Engineer: The target is a DUF6894 domain-containing protein from Alphaproteobacteria: MLYFFNVAGAVYDPDQEGVELASMAEARALAARHAGELIRDRPDLAWVGEELRVEVTDKNQMVLFTVIVVGIDSPAGKGRE

The starting binder is an antibody Fv: VH: QVQLQESGPGLVKPSETLSLTCTVSGFSDDDADYHWVRQAPGKGLEWLGVIDDDGNTNYNTPFTSRLTISVDTSKNQFSLKLSSVTAADTAVYYCARERYNSLAHWGQGTLVTVSS VL: EIVLTQSPDFQSVTPKEKVTITCRASQSISFRLHWYQQKPDQSPKLLIKHYFFLQSGIPSRFSGSGSGTDFTLTINSLEAEDAATYYCQQDKNRIWTFGQGTKLEIK

This is the structural model for those sequences.
């Protein structure tokens, strides 16, 4: 099945090509891994005020699932700079 | 279970056309994409091009003027023609079946020598 | 054209060692990187698809990592049968390319 791995939110990188994968389980593993490696290489993306999302769609642009990474400040942390 | 077998002449004269056939057996898949890859002696792999079961092709840029890949679905066969060959075209030629954007099934390869 | 540059070109290794092979793309290819093993006088064999998915029947000592432009194939405890040439391949934009190859020999 053809899956499209769209990066959205903190950055914008739509997938116009898609990837043929054997299962939804493979698609979930690849999406989670891709999100993790994006954050590893660009940890600042967790702190830009928007979520980092990997939105996986089918060929009809129907969202199948989304992986989200976001950094959240709590009230206890604010003003300690 | 899928098997690919390259066949054709092992010796081709310079300036002539290299012609090979790949026969696919052990499985029928109407949506399969088939590739040609070559390897000069002692050198790395070089992608030549791809054909789908509808006959749509895509060729590596250096070969667009000389390369023709075709399909005969009635015989489960794919063909390669490379025109105006030189000694630089001496290589082992592989046909391979694409699955999931990579080449999971390869033929055994056939050596084609371009020599006077 | 997307050029894949492997490193090293050649490495002589001792069994049980950890071996790391790198593949660098001339532009981002996201996760569109695959690894092959080719033993002398044999056809290439797919080891890993999409930089990370180990193919069925491939020993668990093989693993892949990376993203974007920098990818790594790792053999955690080299065995004698792993002596081969290794190739990376990318599939972005329907124009495929292979790296130049990395040859591993056993001491």
């Amino acid at each position: 099945m053809l899956y499209f791995f769209n990066v959205a939110g903190a950055v914008y990188d739509p997938d116009q090509e898609g990837v043929e994968l054997a299962s939804m389980a493979e698609a979930r593993a690849l999406a989670a891994r891709h999100a993790g490696e994006l954050i590893r290489d660009r940890p600042d993306l967790a702190w830009v005020g928007e979520e980092l999302r990997v939105e996986v769609t089918d060929k009809n642009q129907m969202v199948l699932f989304t992986v989200i990474v976001v950094g959240i400040d709590s009230p206890a942390g604010k003003g300690r700079e | 279970q899928v098997q690919l077998q390259e066949s054709g002449p092992g010796l081709v004269k310079p300036s002539e056309t290299l012609s090979l056939t790949c026969t696919v057996s052990g499985f029928s898949d109407d949506d399969a994409d088939y590739h040609w890859v070559r390897q000069a002696p002692g050198k790395g792999l070089e992608w030549l091009g791809v054909i789908d079961d509808d006959g749509n092709t895509n060729y590596n840029t250096p070969f667009t003027s000389r390369l023709t890949i075709s399909v005969d679905t009635s015989k489960n066969q794919f063909s390669l023609k490379l025109s105006s060959v030189t000694a630089a075209d001496t290589a082992v030629y592989y046909c391979a079946r694409e699955r999931y954007n990579s080449l999971a099934h390869w033929g055994q390869g056939t050596l084609v020598t371009v020599s006077s | 054209e997307i050029v894949l540059t492997q490193s090293p070109d050649f490495q002589s290794v001792t069994p049980k060692e950890k071996v790391t092979i790198t593949c660098r793309a001339s532009q981002s290819i996201s996760f569109r990187l695959h690894w092959y093993q080719q033993k002398p006088d044999q056809s290439p064999k797919l080891l890993i698809k999409h930089y990370f998915f180990l193919q069925s029947g491939i020993p668990s000592r093989f693993s892949g990592s990376g993203s974007g432009t920098d990818f790594t194939l790792t053999i955690n405890s080299l065995e004698a049968e792993d002596a081969a040439t290794y190739y990376c391949q990318q599939d972005k934009n329907r124009i495929w390319t292979f790296g130049q190859g990395t040859k591993l020999e056993i001491k």

How does it sit?

Analyst: Structures and binding effects alike are computed rather than measured, and may be mistaken. H: and L: mark the binder's heavy and light chains, each numbered sequentially; target residues have no prefix.

L:Phe31 rests against Phe5, Val19, Leu30 and His34, where the target's strands meet a helix. L:Tyr51, L:Phe52 and L:Phe53 line that helix, while H:Tyr100 covers Glu20, Leu21 and Ala22. L:Arg32 reaches an acidic loop.

Engineer: Could H:p.Tyr100Pro/L:p.Phe52Val cost the binder some grip? It replaces that heavy-chain tyrosine and a phenylalanine touching Ala29 and Arg33.

Analyst: Yes, the predicted grip loosens greatly against the parent, meaning the best design so far. No reliable pose emerges. Losing two rings probably removes important packing, though their effects cannot be separated.

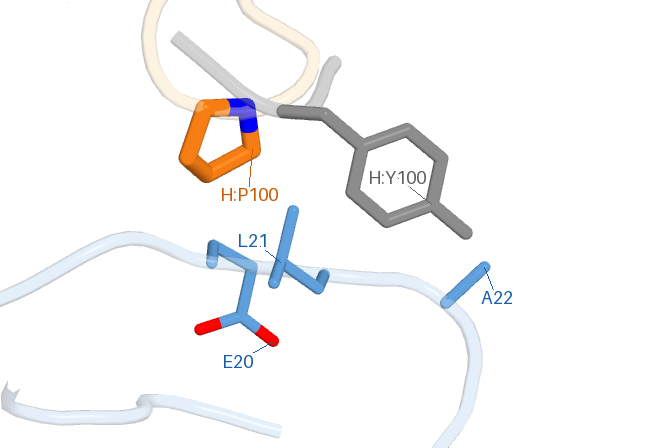
H:p.Tyr100Pro beside Glu20, Leu21 and Ala22, with the old side chain gray, the new orange and target residues blue. Dashes in these pictures mark polar contacts in a single prediction; a bond that most other predictions lack is treated as absent in the text.

Engineer: How does L:p.Phe52Ser/L:p.Phe53Leu fare against the parent? Together these rings cover Glu26, Ala29, Leu30 and Arg33.

Analyst: It is predicted to fare far worse, with no dependable placement. Smaller side chains may cover the helix too poorly.

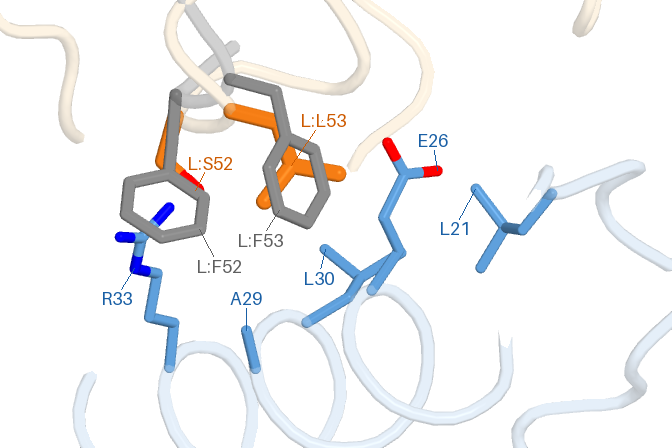
L:p.Phe52Ser/L:p.Phe53Leu near Glu26, Ala29, Leu30 and Arg33.

Engineer: What happens to binding with L:p.Phe52Glu alone, replacing the ring against Ala29 and Arg33?

Analyst: Predicted binding falls sharply, and the pose is uncertain. Glutamate could in principle pair with Arg33, but apparently cannot substitute for a broad nonpolar surface.

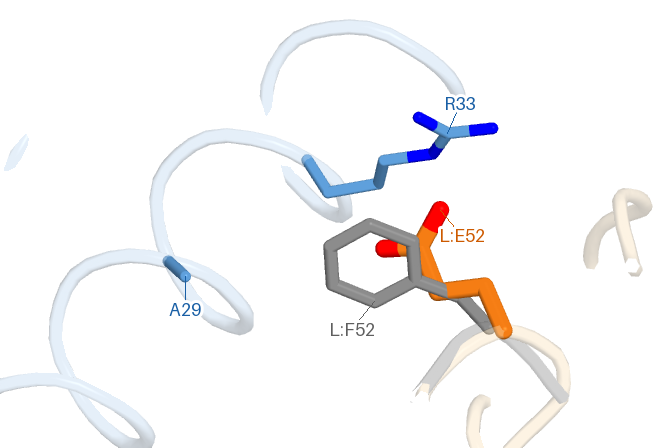
L:p.Phe52Glu laid onto the parent's pose beside Ala29 and Arg33.

Engineer: Is L:p.Arg32Lys/L:p.Lys49Arg bad news for binding? L:Arg32 forms salt bridges with Asp15 and Glu17 and hydrogen-bonds to the Gly18 backbone; L:Lys49 pairs with Glu26.

Analyst: No, the prediction is good news, and this becomes the parent. L:Lys32 keeps Glu17 and Gly18, and L:Arg49 keeps Glu26. Elsewhere, L:Tyr51 gains a hydrogen bond to Arg33 and L:Lys92 a salt bridge to Glu17, while L:Phe52 leaves Ala29 and L:Asn93 releases Glu17. This rearrangement may explain the gain, but neither mutation earns individual credit.

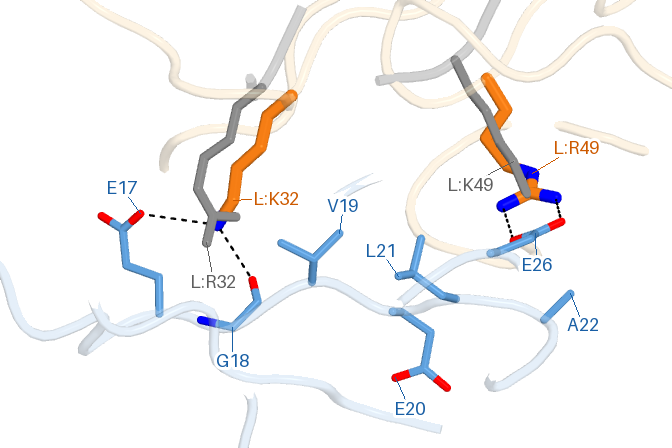
L:p.Arg32Lys/L:p.Lys49Arg with Glu17, Gly18 and Glu26.

Engineer: Does H:p.Arg99Glu improve recognition? That arginine has no stable target contact.

Analyst: Yes, modelled recognition improves, and the mutation is carried forward. Glutamate makes no stable contact either, so the contacts leave this unexplained.

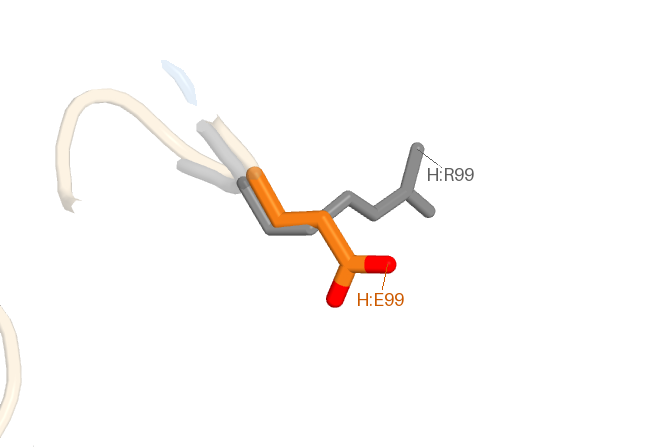
H:p.Arg99Glu, with no target residue close enough to draw.

Engineer: Should L:p.Asp91Tyr be considered a gain-of-binding variant? In this parent, the aspartate holds nothing steadily.

Analyst: No, it is computed to be about neutral, so the parent stays. Tyrosine grazes Val19. L:Phe31 gains packing on Val19 and L:Asn93 regains Glu17, perhaps offset as L:Lys32 loses Gly18 and L:Tyr51 loses its Leu30 packing and Arg33 hydrogen bond.

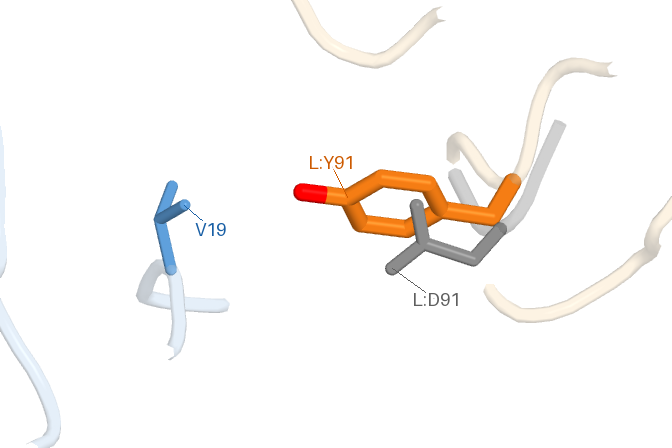
L:p.Asp91Tyr beside Val19.

Engineer: Could H:p.Tyr100Arg/L:p.Arg49Tyr/L:p.Tyr51Phe/L:p.Phe52Leu cost some grip? H:Tyr100 covers Glu20 through Ala22, L:Arg49 pairs with Glu26, L:Tyr51 touches Leu30 and Arg33, and L:Phe52 leans on Arg33.

Analyst: Yes, the expected grip is far looser, with no trustworthy pose. Disturbing packing and a salt bridge together may be too much, though no single mutation can be blamed.

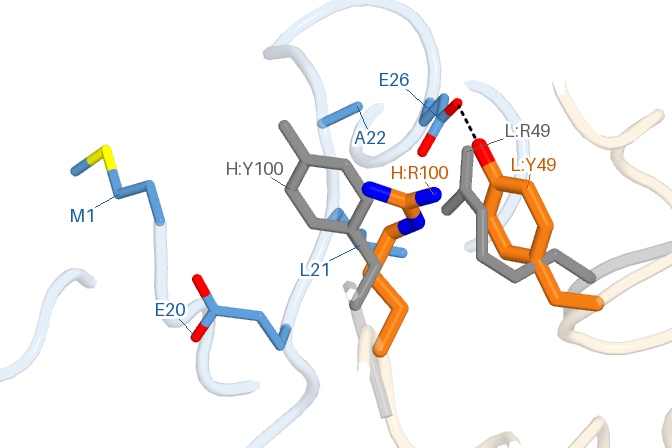
H:p.Tyr100Arg/L:p.Arg49Tyr near Glu20, Leu21, Ala22 and Glu26.

Engineer: How does L:p.Ser28Asn/L:p.Arg49Lys/L:p.Tyr51Thr/L:p.Asp91Tyr compare with the parent? L:Ser28 and L:Asp91 lack steady partners; L:Arg49 holds Glu26, and L:Tyr51 holds Leu30 and Arg33.

Analyst: It fares far better in the prediction and becomes the parent. L:Asn28 hydrogen-bonds to Asp13 and L:Tyr91 settles against Val19, while L:Lys49 only brushes Glu26 and L:Thr51 has no lasting contact. Among other shifts, L:Lys32 gains a salt bridge to Asp15, and L:His50 trades Val19 for Leu30.

A better fit along the acidic loop and neighboring strand is plausible. Since L:p.Asp91Tyr alone is neutral, the gain seems to need at least one of its companions.

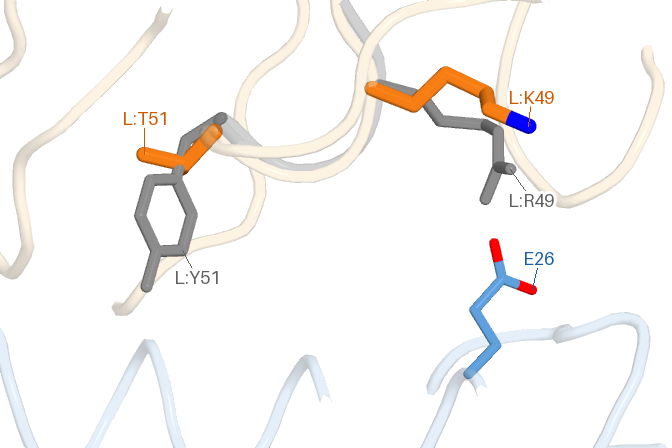
L:p.Arg49Lys/L:p.Tyr51Thr with Glu26, the earlier binder laid onto the variant's pose.

Engineer: What happens to binding with L:p.Ser30Tyr/L:p.Lys32His? The serine skims Asp13 and His34; the lysine holds Asp15 and the Gly18 backbone.

Analyst: It is predicted to drop steeply. L:Tyr30 hydrogen-bonds to Asp13 and lies against it and His34, while L:His32 touches Val19. However, both lysine interactions vanish, as does the bond from L:Asn28 to Asp13. Mostly uncharged histidine probably suits this acidic loop poorly, although the bulky tyrosine may contribute.

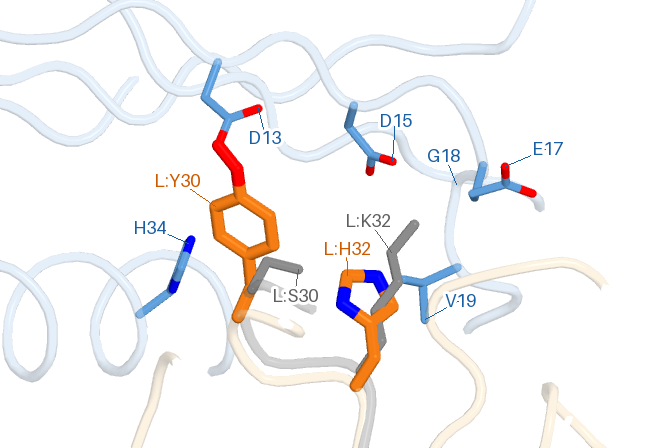
L:p.Ser30Tyr/L:p.Lys32His among Asp13, Asp15, Gly18, Val19 and His34.

Engineer: Is H:p.Asn101His bad news? The asparagine hydrogen-bonds to the Glu20 backbone.

Analyst: Neither good nor bad for predicted binding, and the parent stays. Histidine preserves that bond and adds packing against Val19 and Glu20, apparently with little net benefit.

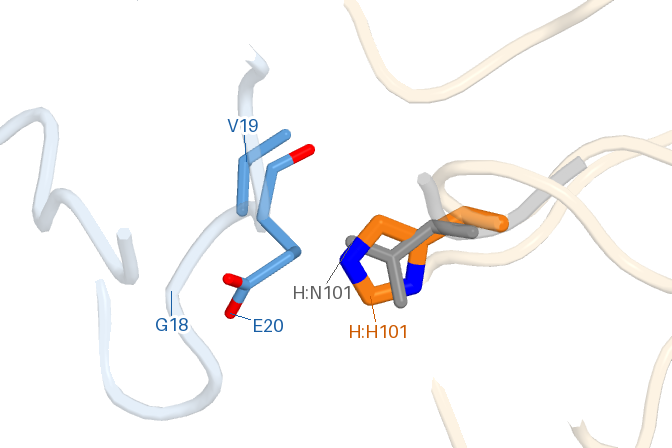
H:p.Asn101His beside Gly18, Val19 and Glu20.

Engineer: Does L:p.Phe31Ser improve recognition? This ring contacts Phe5, Val19, Leu30 and His34.

Analyst: No, computed recognition worsens greatly, and no convincing pose remains. Small, polar serine presumably cannot fill this largely hydrophobic patch between strands and helix.

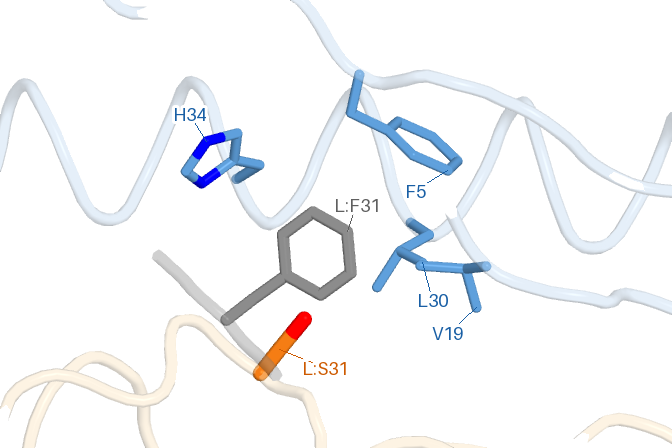
L:p.Phe31Ser with Phe5, Val19, Leu30 and His34.

Engineer: Does L:p.Ser30His count as a gain-of-binding variant? The serine lies just within reach of Asp13 and His34.

Analyst: No, modelled binding is about unchanged, so it is not kept. Histidine hydrogen-bonds to Asp13 and rests against Asp15. These polar contacts may only repay the cost of displacing water.

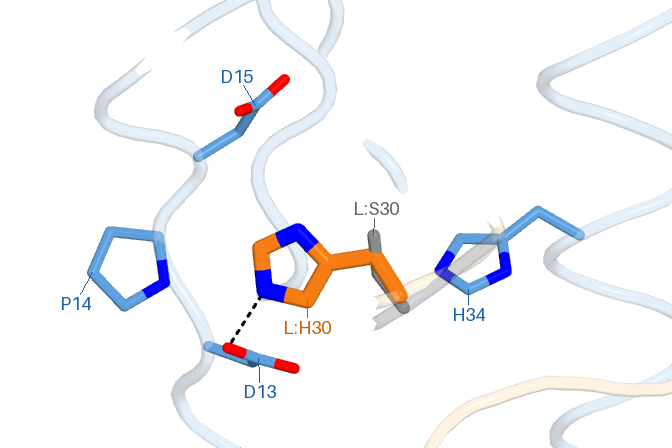
L:p.Ser30His near Asp13, Pro14, Asp15 and His34.

Engineer: Could L:p.His50Pro/L:p.Lys92Arg weaken the grip? The histidine sits against Leu21 and Leu30; the lysine grazes Glu17.

Analyst: Yes, the predicted grip loosens severely. L:Arg92 gains a salt bridge to Asp13 and a hydrogen bond to the Pro14 backbone, but L:Pro50 retains only Leu30, and L:Tyr91 loses Val19. Proline may distort the loop carrying L:Phe52 and L:Phe53, though its effect is not isolated.

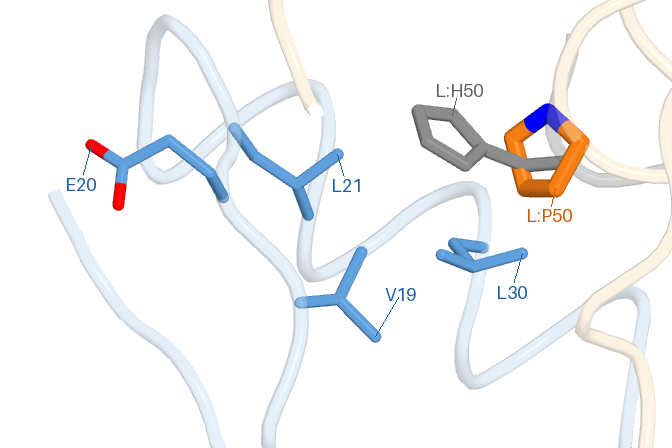
L:p.His50Pro beside Val19, Glu20, Leu21 and Leu30.

Engineer: How does H:p.Tyr100Arg/L:p.Lys49Asn fare? The tyrosine spans Glu20 through Ala22, and the lysine scarcely reaches Glu26.

Analyst: Worse than the parent, by prediction. H:Arg100 covers the same three residues, while L:Asn49 has no steady partner. Flexible arginine may pack less well than a ring, or the positive charge near Glu26 may matter.

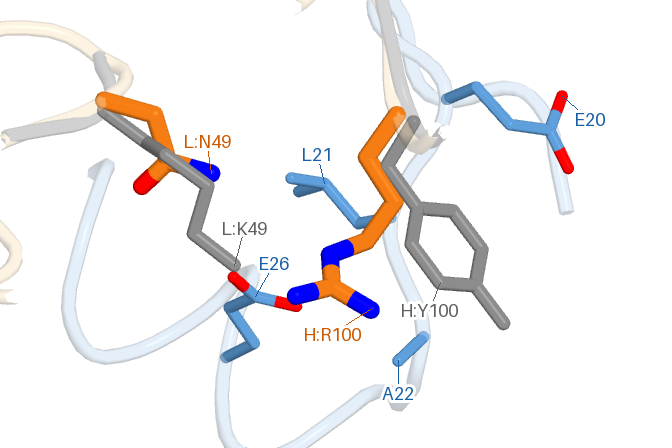
H:p.Tyr100Arg/L:p.Lys49Asn with Glu20, Leu21, Ala22 and Glu26.

Engineer: What happens with H:p.Tyr100Phe/L:p.Phe31Tyr/L:p.Lys32Tyr/L:p.Phe52Lys? In order, the old residues contact Glu20 through Ala22, the patch around Phe5, Asp15 and Gly18, and the helix at Leu30, Arg33, His34 and Glu37.

Analyst: Expected binding goes far down, leaving the pose unresolved. Adding polarity at packing sites while removing a salt bridge could explain it, but the individual effects are unknown.

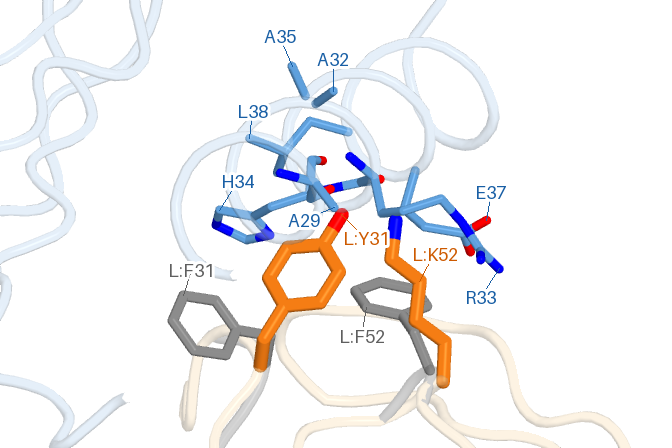
L:p.Phe31Tyr/L:p.Phe52Lys laid onto the parent's pose near Ala29, Arg33, His34 and Glu37.

Engineer: Which design ranks best overall?

Analyst: The one carrying H:p.Arg99Glu/L:p.Ser28Asn/L:p.Arg32Lys/L:p.Tyr51Thr/L:p.Asp91Tyr, with L:Lys49 restored. It has a confidently modelled interface and far better predicted binding than the start.

Its sequence is: VH: QVQLQESGPGLVKPSETLSLTCTVSGFSDDDADYHWVRQAPGKGLEWLGVIDDDGNTNYNTPFTSRLTISVDTSKNQFSLKLSSVTAADTAVYYCAREEYNSLAHWGQGTLVTVSS VL: EIVLTQSPDFQSVTPKEKVTITCRASQNISFKLHWYQQKPDQSPKLLIKHTFFLQSGIPSRFSGSGSGTDFTLTINSLEAEDAATYYCQQYKNRIWTFGQGTKLEIK

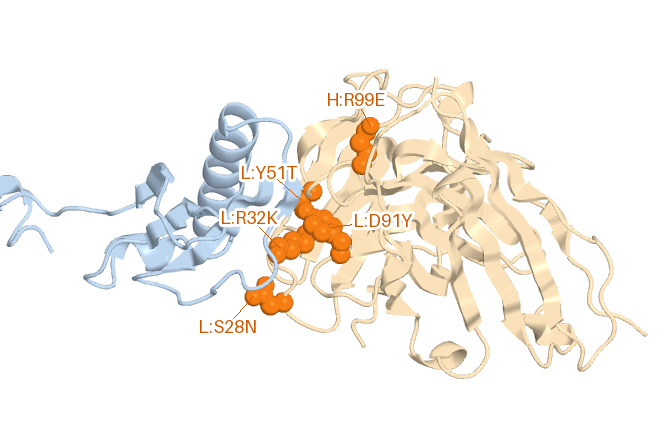
The whole final complex, with the target pale blue, the binder pale orange and side chains differing from the start as orange spheres.

Engineer: What does this target want from a binder?

Analyst: The predictions favor aromatic packing bordered by polar contacts. The clearest cases are L:Phe31 between strands and helix and L:Phe52 along the helix, where single mutations are very costly. L:His50, L:Phe53 and H:Tyr100 extend that surface, though their support comes from combined variants.

At the acidic loop, they favor positive L:Lys32 and hydrogen-bonding L:Asn28, in combination with L:Tyr91 against Val19 and a small L:Thr51. Either asparagine or histidine at H:101 can bond to the Glu20 backbone, and H:Glu99 is preferred without any steady contact.

They argue against serine at L:31 and glutamate at L:52 and, less certainly, against proline at L:50, losing the charge at L:32 or removing the aromatic ring at H:100. Extra contacts at the rim do not by themselves improve predicted binding.